A phenylalanine, set in a loop just beyond a helix, marks this site on the target, a hydrogenase. With nearby leucines it offers a nonpolar patch beside a short strand whose backbone is open to pairing.

Target sequence: MAEYVKKIGVIAYIRKEAKEAQSAFEELGGESGIIAEAYEDLASELEDFPAAEVAPVRHGRWEEADWVEPDYSGFELIRTPKAAWRCSRCCNCFKKELLWKDNYCPNCGARMDGAE

Starting sequence of the 69-residue minibinder: SRLLRELLRAYIFYYRIYEDIQDAFAEFRISEESDEDEEYIEEEALKRIVDRKYERLQDRLRRMIARAQ

Structure prediction before any mutation:
Amino acid sequence: MAEYVKKIGVIAYIRKEAKEAQSAFEELGGESGIIAEAYEDLASELEDFPAAEVAPVRHGRWEEADWVEPDYSGFELIRTPKAAWRCSRCCNCFKKELLWKDNYCPNCGARMDGAE
Amino acid sequence: SRLLRELLRAYIFYYRIYEDIQDAFAEFRISEESDEDEEYIEEEALKRIVDRKYERLQDRLRRMIARAQ
Repeated sequence: MAEYVKKIGVIAYIRKEAKEAQSAFEELGGESGIIAEAYEDLASELEDFPAAEVAPVRHGRWEEADWVEPDYSGFELIRTPKAAWRCSRCCNCFKKELLWKDNYCPNCGARMDGAE
Repeated sequence: SRLLRELLRAYIFYYRIYEDIQDAFAEFRISEESDEDEEYIEEEALKRIVDRKYERLQDRLRRMIARAQ
């Protein structure tokens, strides 16, 4: 399976390193920008590199929630405390007795591997 | 000379980032709580870009050493 990295995060990291290298080499004098130039050249090329054409897997976690359903008349709501699992991504709720801690949210498809 | 020393440091930097890229970029990998609007780069594409720049810097260093002789 292909591994992916966050483009903005990687570029920001490299540009931070470029700034630090520039400051260090200005104190030493001479052609002090070669390392900073290398970092900045890398950052610029990554910035122009087209983003991957793949949607990243969304991750979520099951959160304990109350189950809410209409009563027999349909005019009032019955709340059963802590009777549901809620997806942290889409907020859809599922009855605990009908959900075996599915690996994916049945509503939005998030992978339910984030315990937090 | 100083310029040669700075080029050697840049060469060592690219060699180290090439060697340790997974550890250096691990915090930016797709994991939990990813925003669906974020842009991503395939890790192998990132490695290829770094490798190409490492080779270019190496060639620049070789040319400067040759001129100093």

The binder lays two helices against the target's helices and pairs a short strand with target residues E3 to K7. All structures are computed, as is every judgment of whether a change strengthens, weakens or preserves binding. Each variant is built on the best design so far, called the template.

## L3Q and E39Y

With L3Q and E39Y, the binder's hold is predicted to loosen. In the template, L3 of the first helix rests on target I34, while loop residue E39 forms a backbone hydrogen bond and a salt bridge with target K7. The variant has no reliable pose, and either substitution could be responsible.

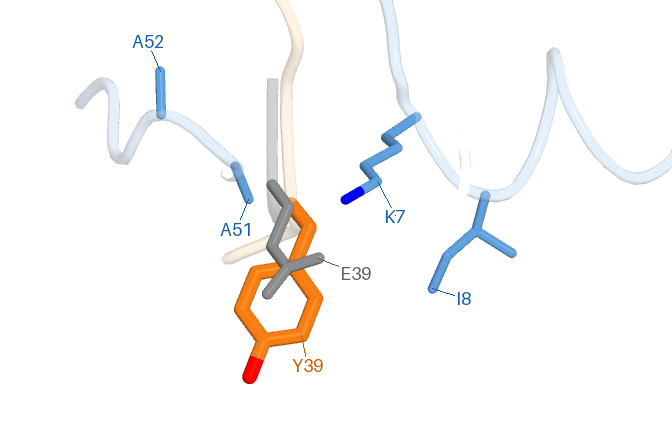
E39Y near target K7, I8, A51 and A52, with the old side chain gray, the new one orange and target residues blue. Only one of the repeated predictions is pictured each time, with dashes for its possible hydrogen bonds; the text counts only contacts that most of the models share.

## L7F and E42L

Consider L7F with E42L: the pair is expected to hurt binding. Binder L7 touches target I34, and strand residue E42 lies against target A2 and Y4. Both substitutions add hydrophobic surface, yet the model finds no dependable placement, leaving the cause unclear.

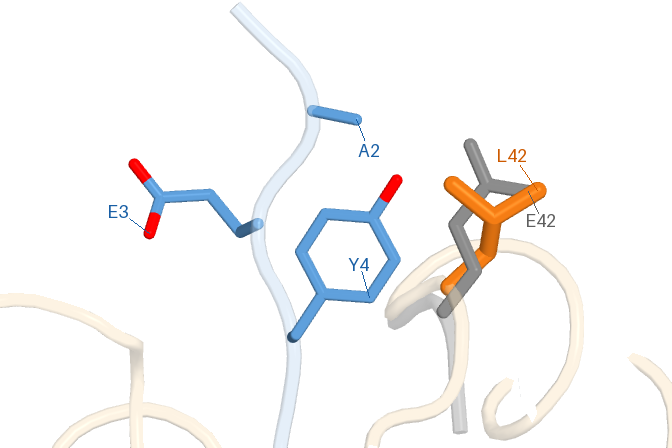
E42L laid onto the template's pose, beside target A2, E3 and Y4.

## I41S

The I41S mutant is predicted to bind far less avidly than the template. Binder I41 pairs its backbone with target V5 and sets its side chain against target K7, L46 and F49. Serine probably leaves this nonpolar patch unfilled, and no convincing complex emerges.

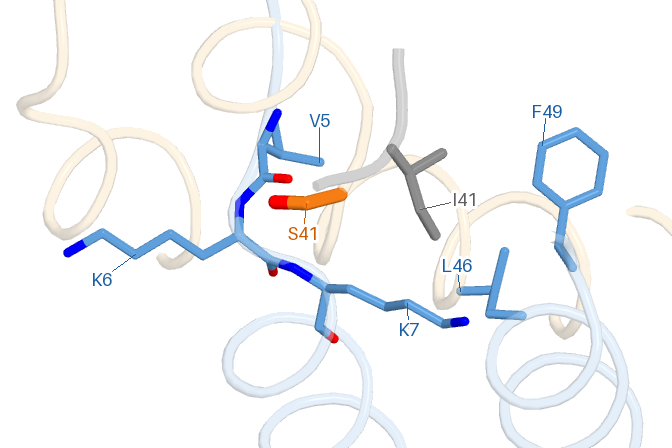
I41S laid onto the template's pose, among target V5, K6, K7, L46 and F49.

## S31Y and E39I

With S31Y and E39I, the modelled grip weakens. Binder S31, in the loop, only grazes target H59, while isoleucine at 39 cannot form a salt bridge with target K7. The pose becomes uncertain, and the effects cannot be separated.

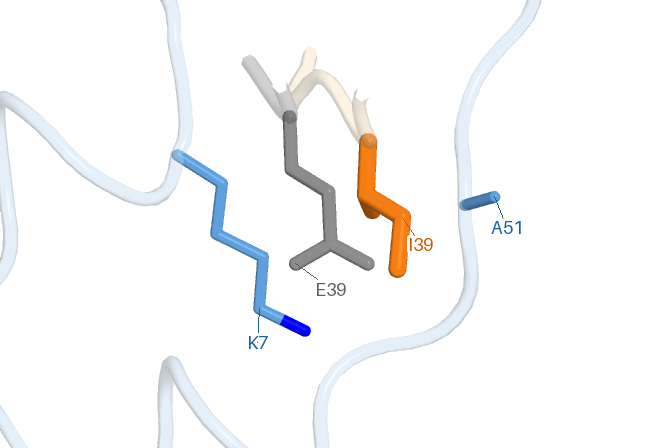
E39I beside target K7 and A51.

## K53Y

Turning to K53Y, predicted binding is about unchanged. Binder K53, in the second helix, lies across target D41, L42 and E45 and forms salt bridges with both acids. Tyrosine covers the same residues and hydrogen-bonds to E45, apparently making up for the lost charge. The template keeps lysine.

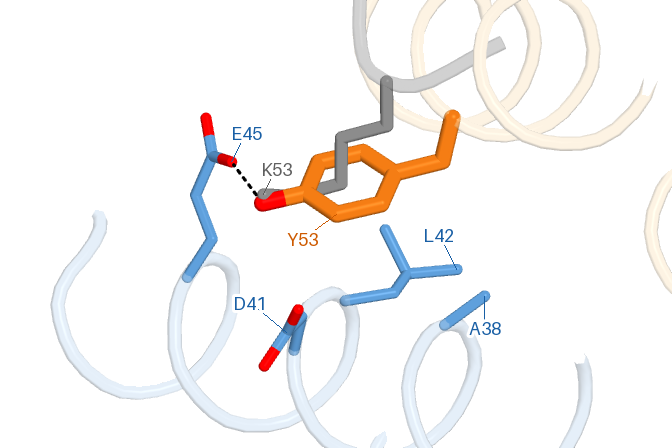
K53Y with target A38, D41, L42 and E45.

## I41T

The I41T mutant should bind far less avidly than the template, and again no credible pose is computed. Threonine retains isoleucine's branching but is smaller and polar. Together with serine, it suggests that target L46 and F49 need hydrocarbon bulk here, which branching alone cannot supply.

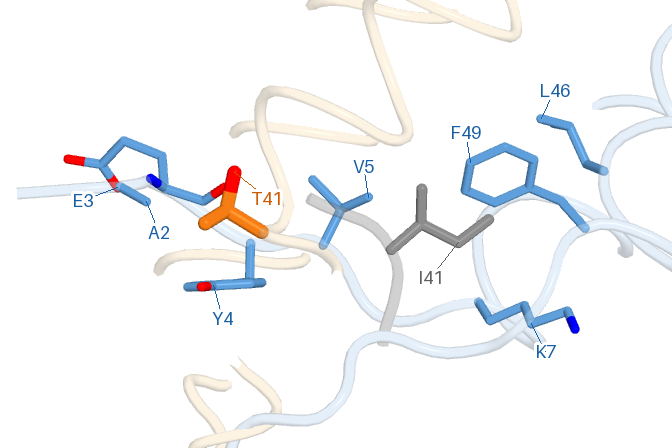
I41T laid onto the template's pose, near target V5, K7, L46 and F49.

## R2M and Y40K

With R2M and Y40K, the computed hold slackens. Binder R2 hydrogen-bonds to the backbone of target L28, which methionine's side chain cannot imitate. Strand residue Y40 lies against target Y4 and K6, where lysine would bring like charges together. Either could matter, but the pose is too uncertain to tell.

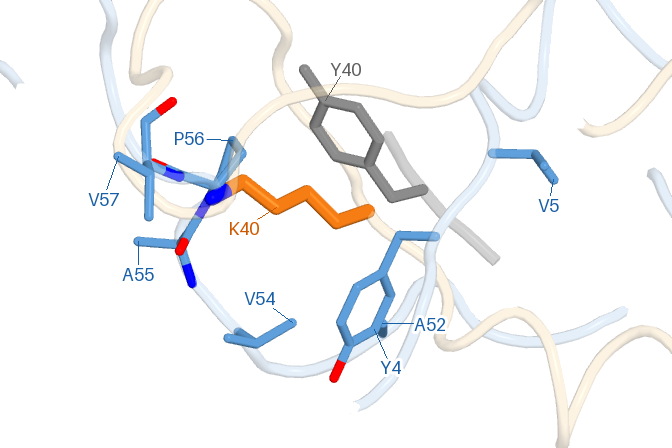
Y40K laid onto the template's pose, near target Y4, V5, A52 and P56.

## A10M

Consider A10M, which is predicted to help binding. Alanine, in the binder's first helix, scarcely reaches target I34 and I35. The longer, flexible methionine settles against I34, plausibly filling a hydrophobic gap. Binder S34 also gains a hydrogen bond to target R58. This variant becomes the template.

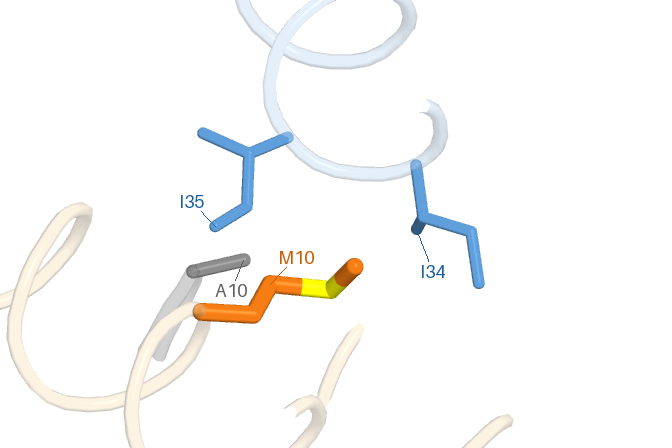
A10M beside target I34 and I35.

## R9A and E32A

The R9A/E32A mutant is expected to bind less avidly than the template. Binder R9 has no stable contact here, and alanine gains one with target E31. At loop position 32, however, alanine gives up contact with target R58 and a salt bridge to R89. That loss is a plausible cause, though it is not isolated.

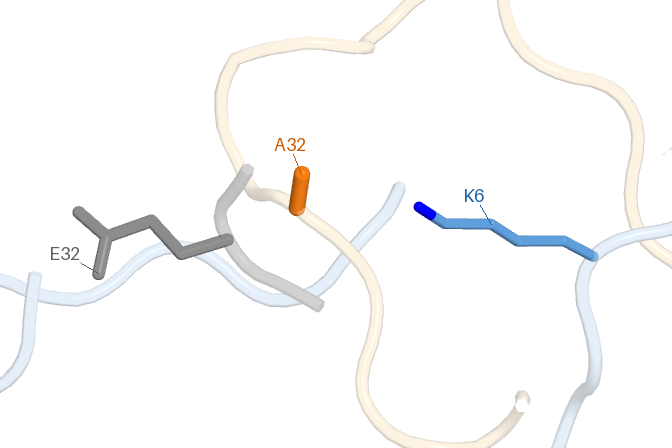
E32A with the template laid onto the new pose, showing target K6.

## L3R and K53R

With L3R and K53R, the predicted hold tightens greatly. Binder L3 has no lasting contact in this template, whereas arginine forms a salt bridge with target E31. R53 spans target D41, L42 and E45, keeping the bridge to E45 but not D41. Binder M10 also gains target F25 and I35. Arginine seems to suit these acidic surfaces, though neither substitution can claim the gain alone. Both enter the template.

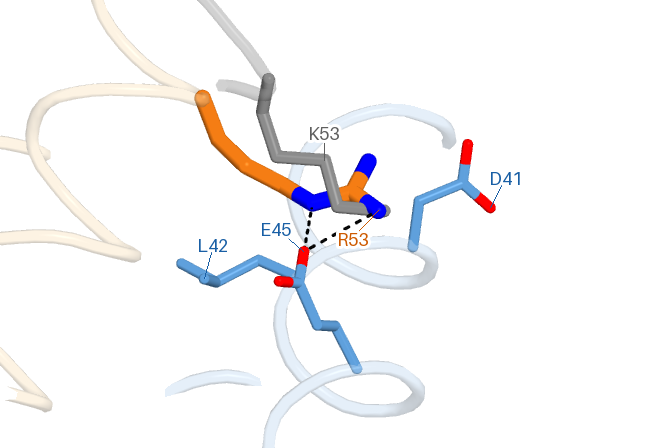
K53R against target D41, L42 and E45.

## M10S

Turning to M10S, the model predicts a large loss of binding. Methionine now touches target F25, I34 and I35, while serine keeps no consistent contact. Neighboring binder F13 also loses target A21 and F25. The long nonpolar side chain appears to support this whole stretch of helix.

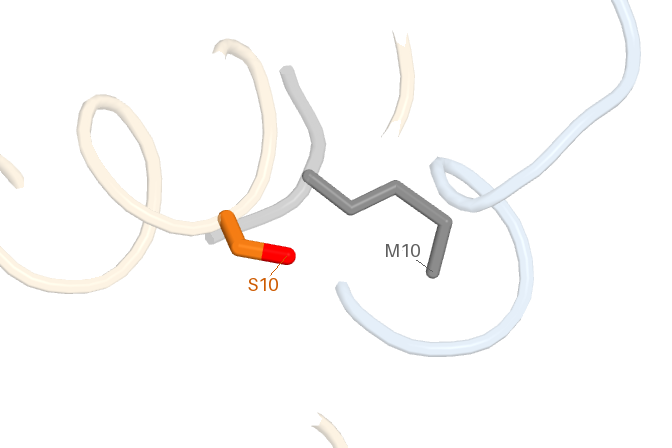
M10S with the template laid onto the new pose and no target residue close enough to draw.

## E6I and E43G

The E6I/E43G mutant should, by computation, bind far less avidly. Binder position 6 trades target L28 for E31, and the R3 salt bridge and some M10 packing disappear. G43 keeps the backbone hydrogen bond to target E3 but loses side-chain contact with E3 and V5. Glycine may also loosen the second helix, so either substitution could contribute.

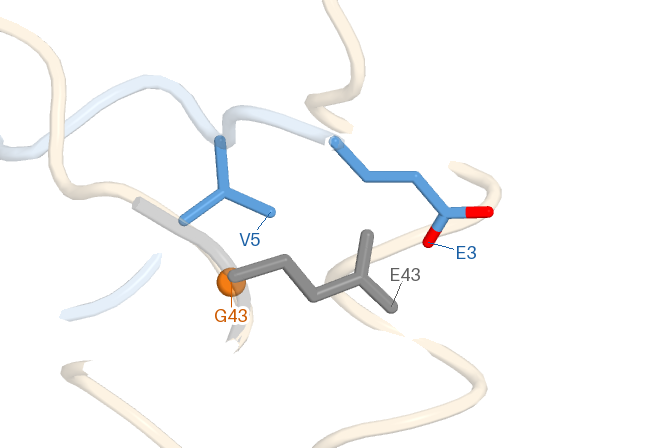
E43G beside target E3 and V5.

## E32Q and S34Q

With E32Q and S34Q, the modelled hold loosens sharply. Binder E32 touches target R58 and pairs with R89, while neutral glutamine merely brushes V57. Position 34 nearly lets go of target P56. The binder shifts and loses distant contacts made by R3, M10 and F13, suggesting that this loop helps set its orientation.

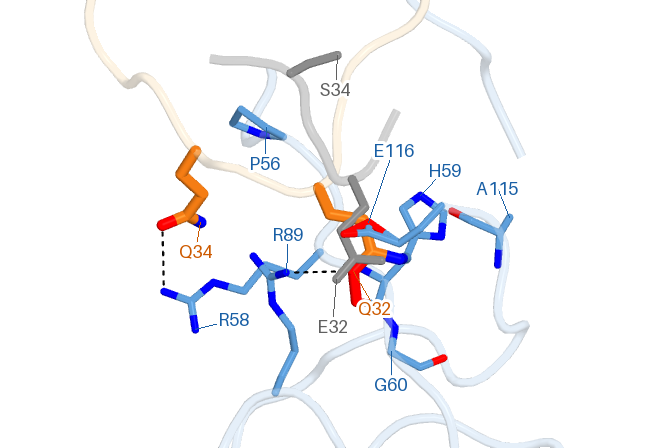
E32Q and S34Q near target P56, R58, H59 and R89.

## Y14N and E39P

Consider Y14N with E39P: the pair is expected to help binding. In the binder's first helix, N14 gives up tyrosine's contact with target I35 but still touches and hydrogen-bonds to target Y39. Binder P39 keeps the backbone bond to target K7 and lies against K7 and I8, so the salt bridge there seems dispensable. Proline may stiffen the approach to the strand, but its share of the gain is unknown. Both are carried forward.

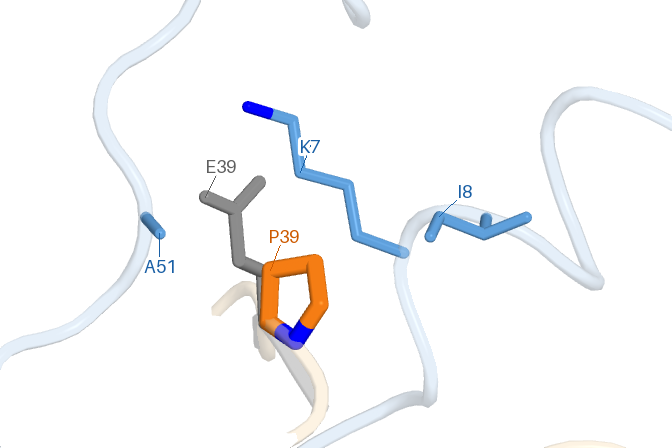
E39P with target K7, I8 and A51.

## E32K and L46V

The E32K/L46V mutant is predicted to bind far less avidly than the template. Binder position 32 leaves target R89 for a hydrogen bond to H59, perhaps repelled by the arginine. In the second helix, binder L46 reaches target V5, V10 and L46, but the shorter valine retains only the last. Both losses could contribute.

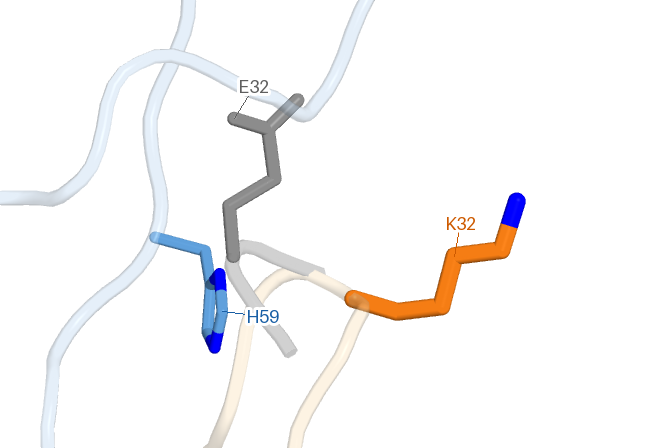
E32K with the template laid onto the new pose, showing target H59.

## M10R and Y40N

With M10R and Y40N, the computed hold weakens greatly. Binder R10 still touches target F25 and I35 and adds a hydrogen bond to the backbone of E31, but placing a charge on this nonpolar surface may be costly. Binder N40 keeps its backbone bond to target A52 while trading K6 and P56 for Y4. Neither effect is isolated.

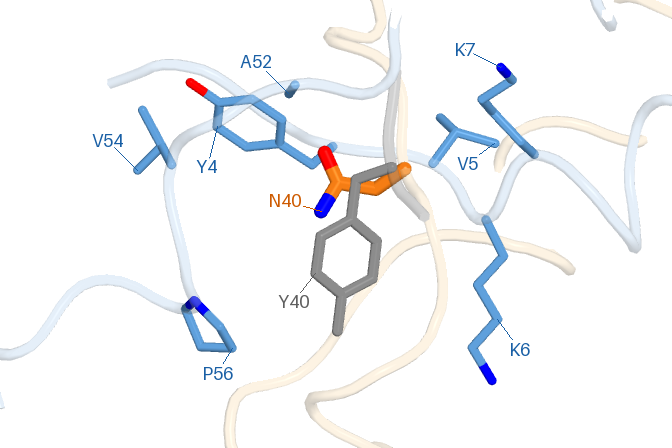
Y40N among target Y4, K6, A52 and P56.

## What the target asks of a binder

The best design carries L3R, A10M, Y14N, E39P and K53R. It has a confidently modelled interface and is predicted to bind far better than the start.

Final sequence: SRRLRELLRMYIFNYRIYEDIQDAFAEFRISEESDEDEPYIEEEALKRIVDRRYERLQDRLRRMIARAQ

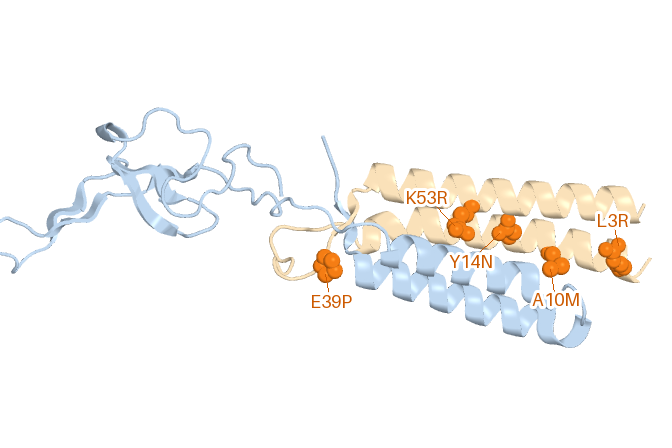
The final complex, with the target pale blue, the binder pale orange and side chains that differ from the start as orange spheres.

The predictions favor backbone pairing with target E3 to K7, backed by nonpolar side chains. The clearest needs are isoleucine at binder 41, against target F49, and methionine at binder 10, against target F25 and I35; small polar residues fare very poorly at both. Binder F13, F25 and F28 add aromatic packing, though they remain untested.

Paired substitutions give weaker support to leucine at binder 46, tyrosine at 40 and glutamates at 6, 32 and 43. They also favor arginines at 3 and 53, facing target E31 and E45, and asparagine at 14 together with proline at 39. Tyrosine is tolerated at 53.

The predictions argue against shrinking side chains that fill the hydrophobic patches and, more tentatively, against putting a charge at binder 10 or removing the acid that faces target R89.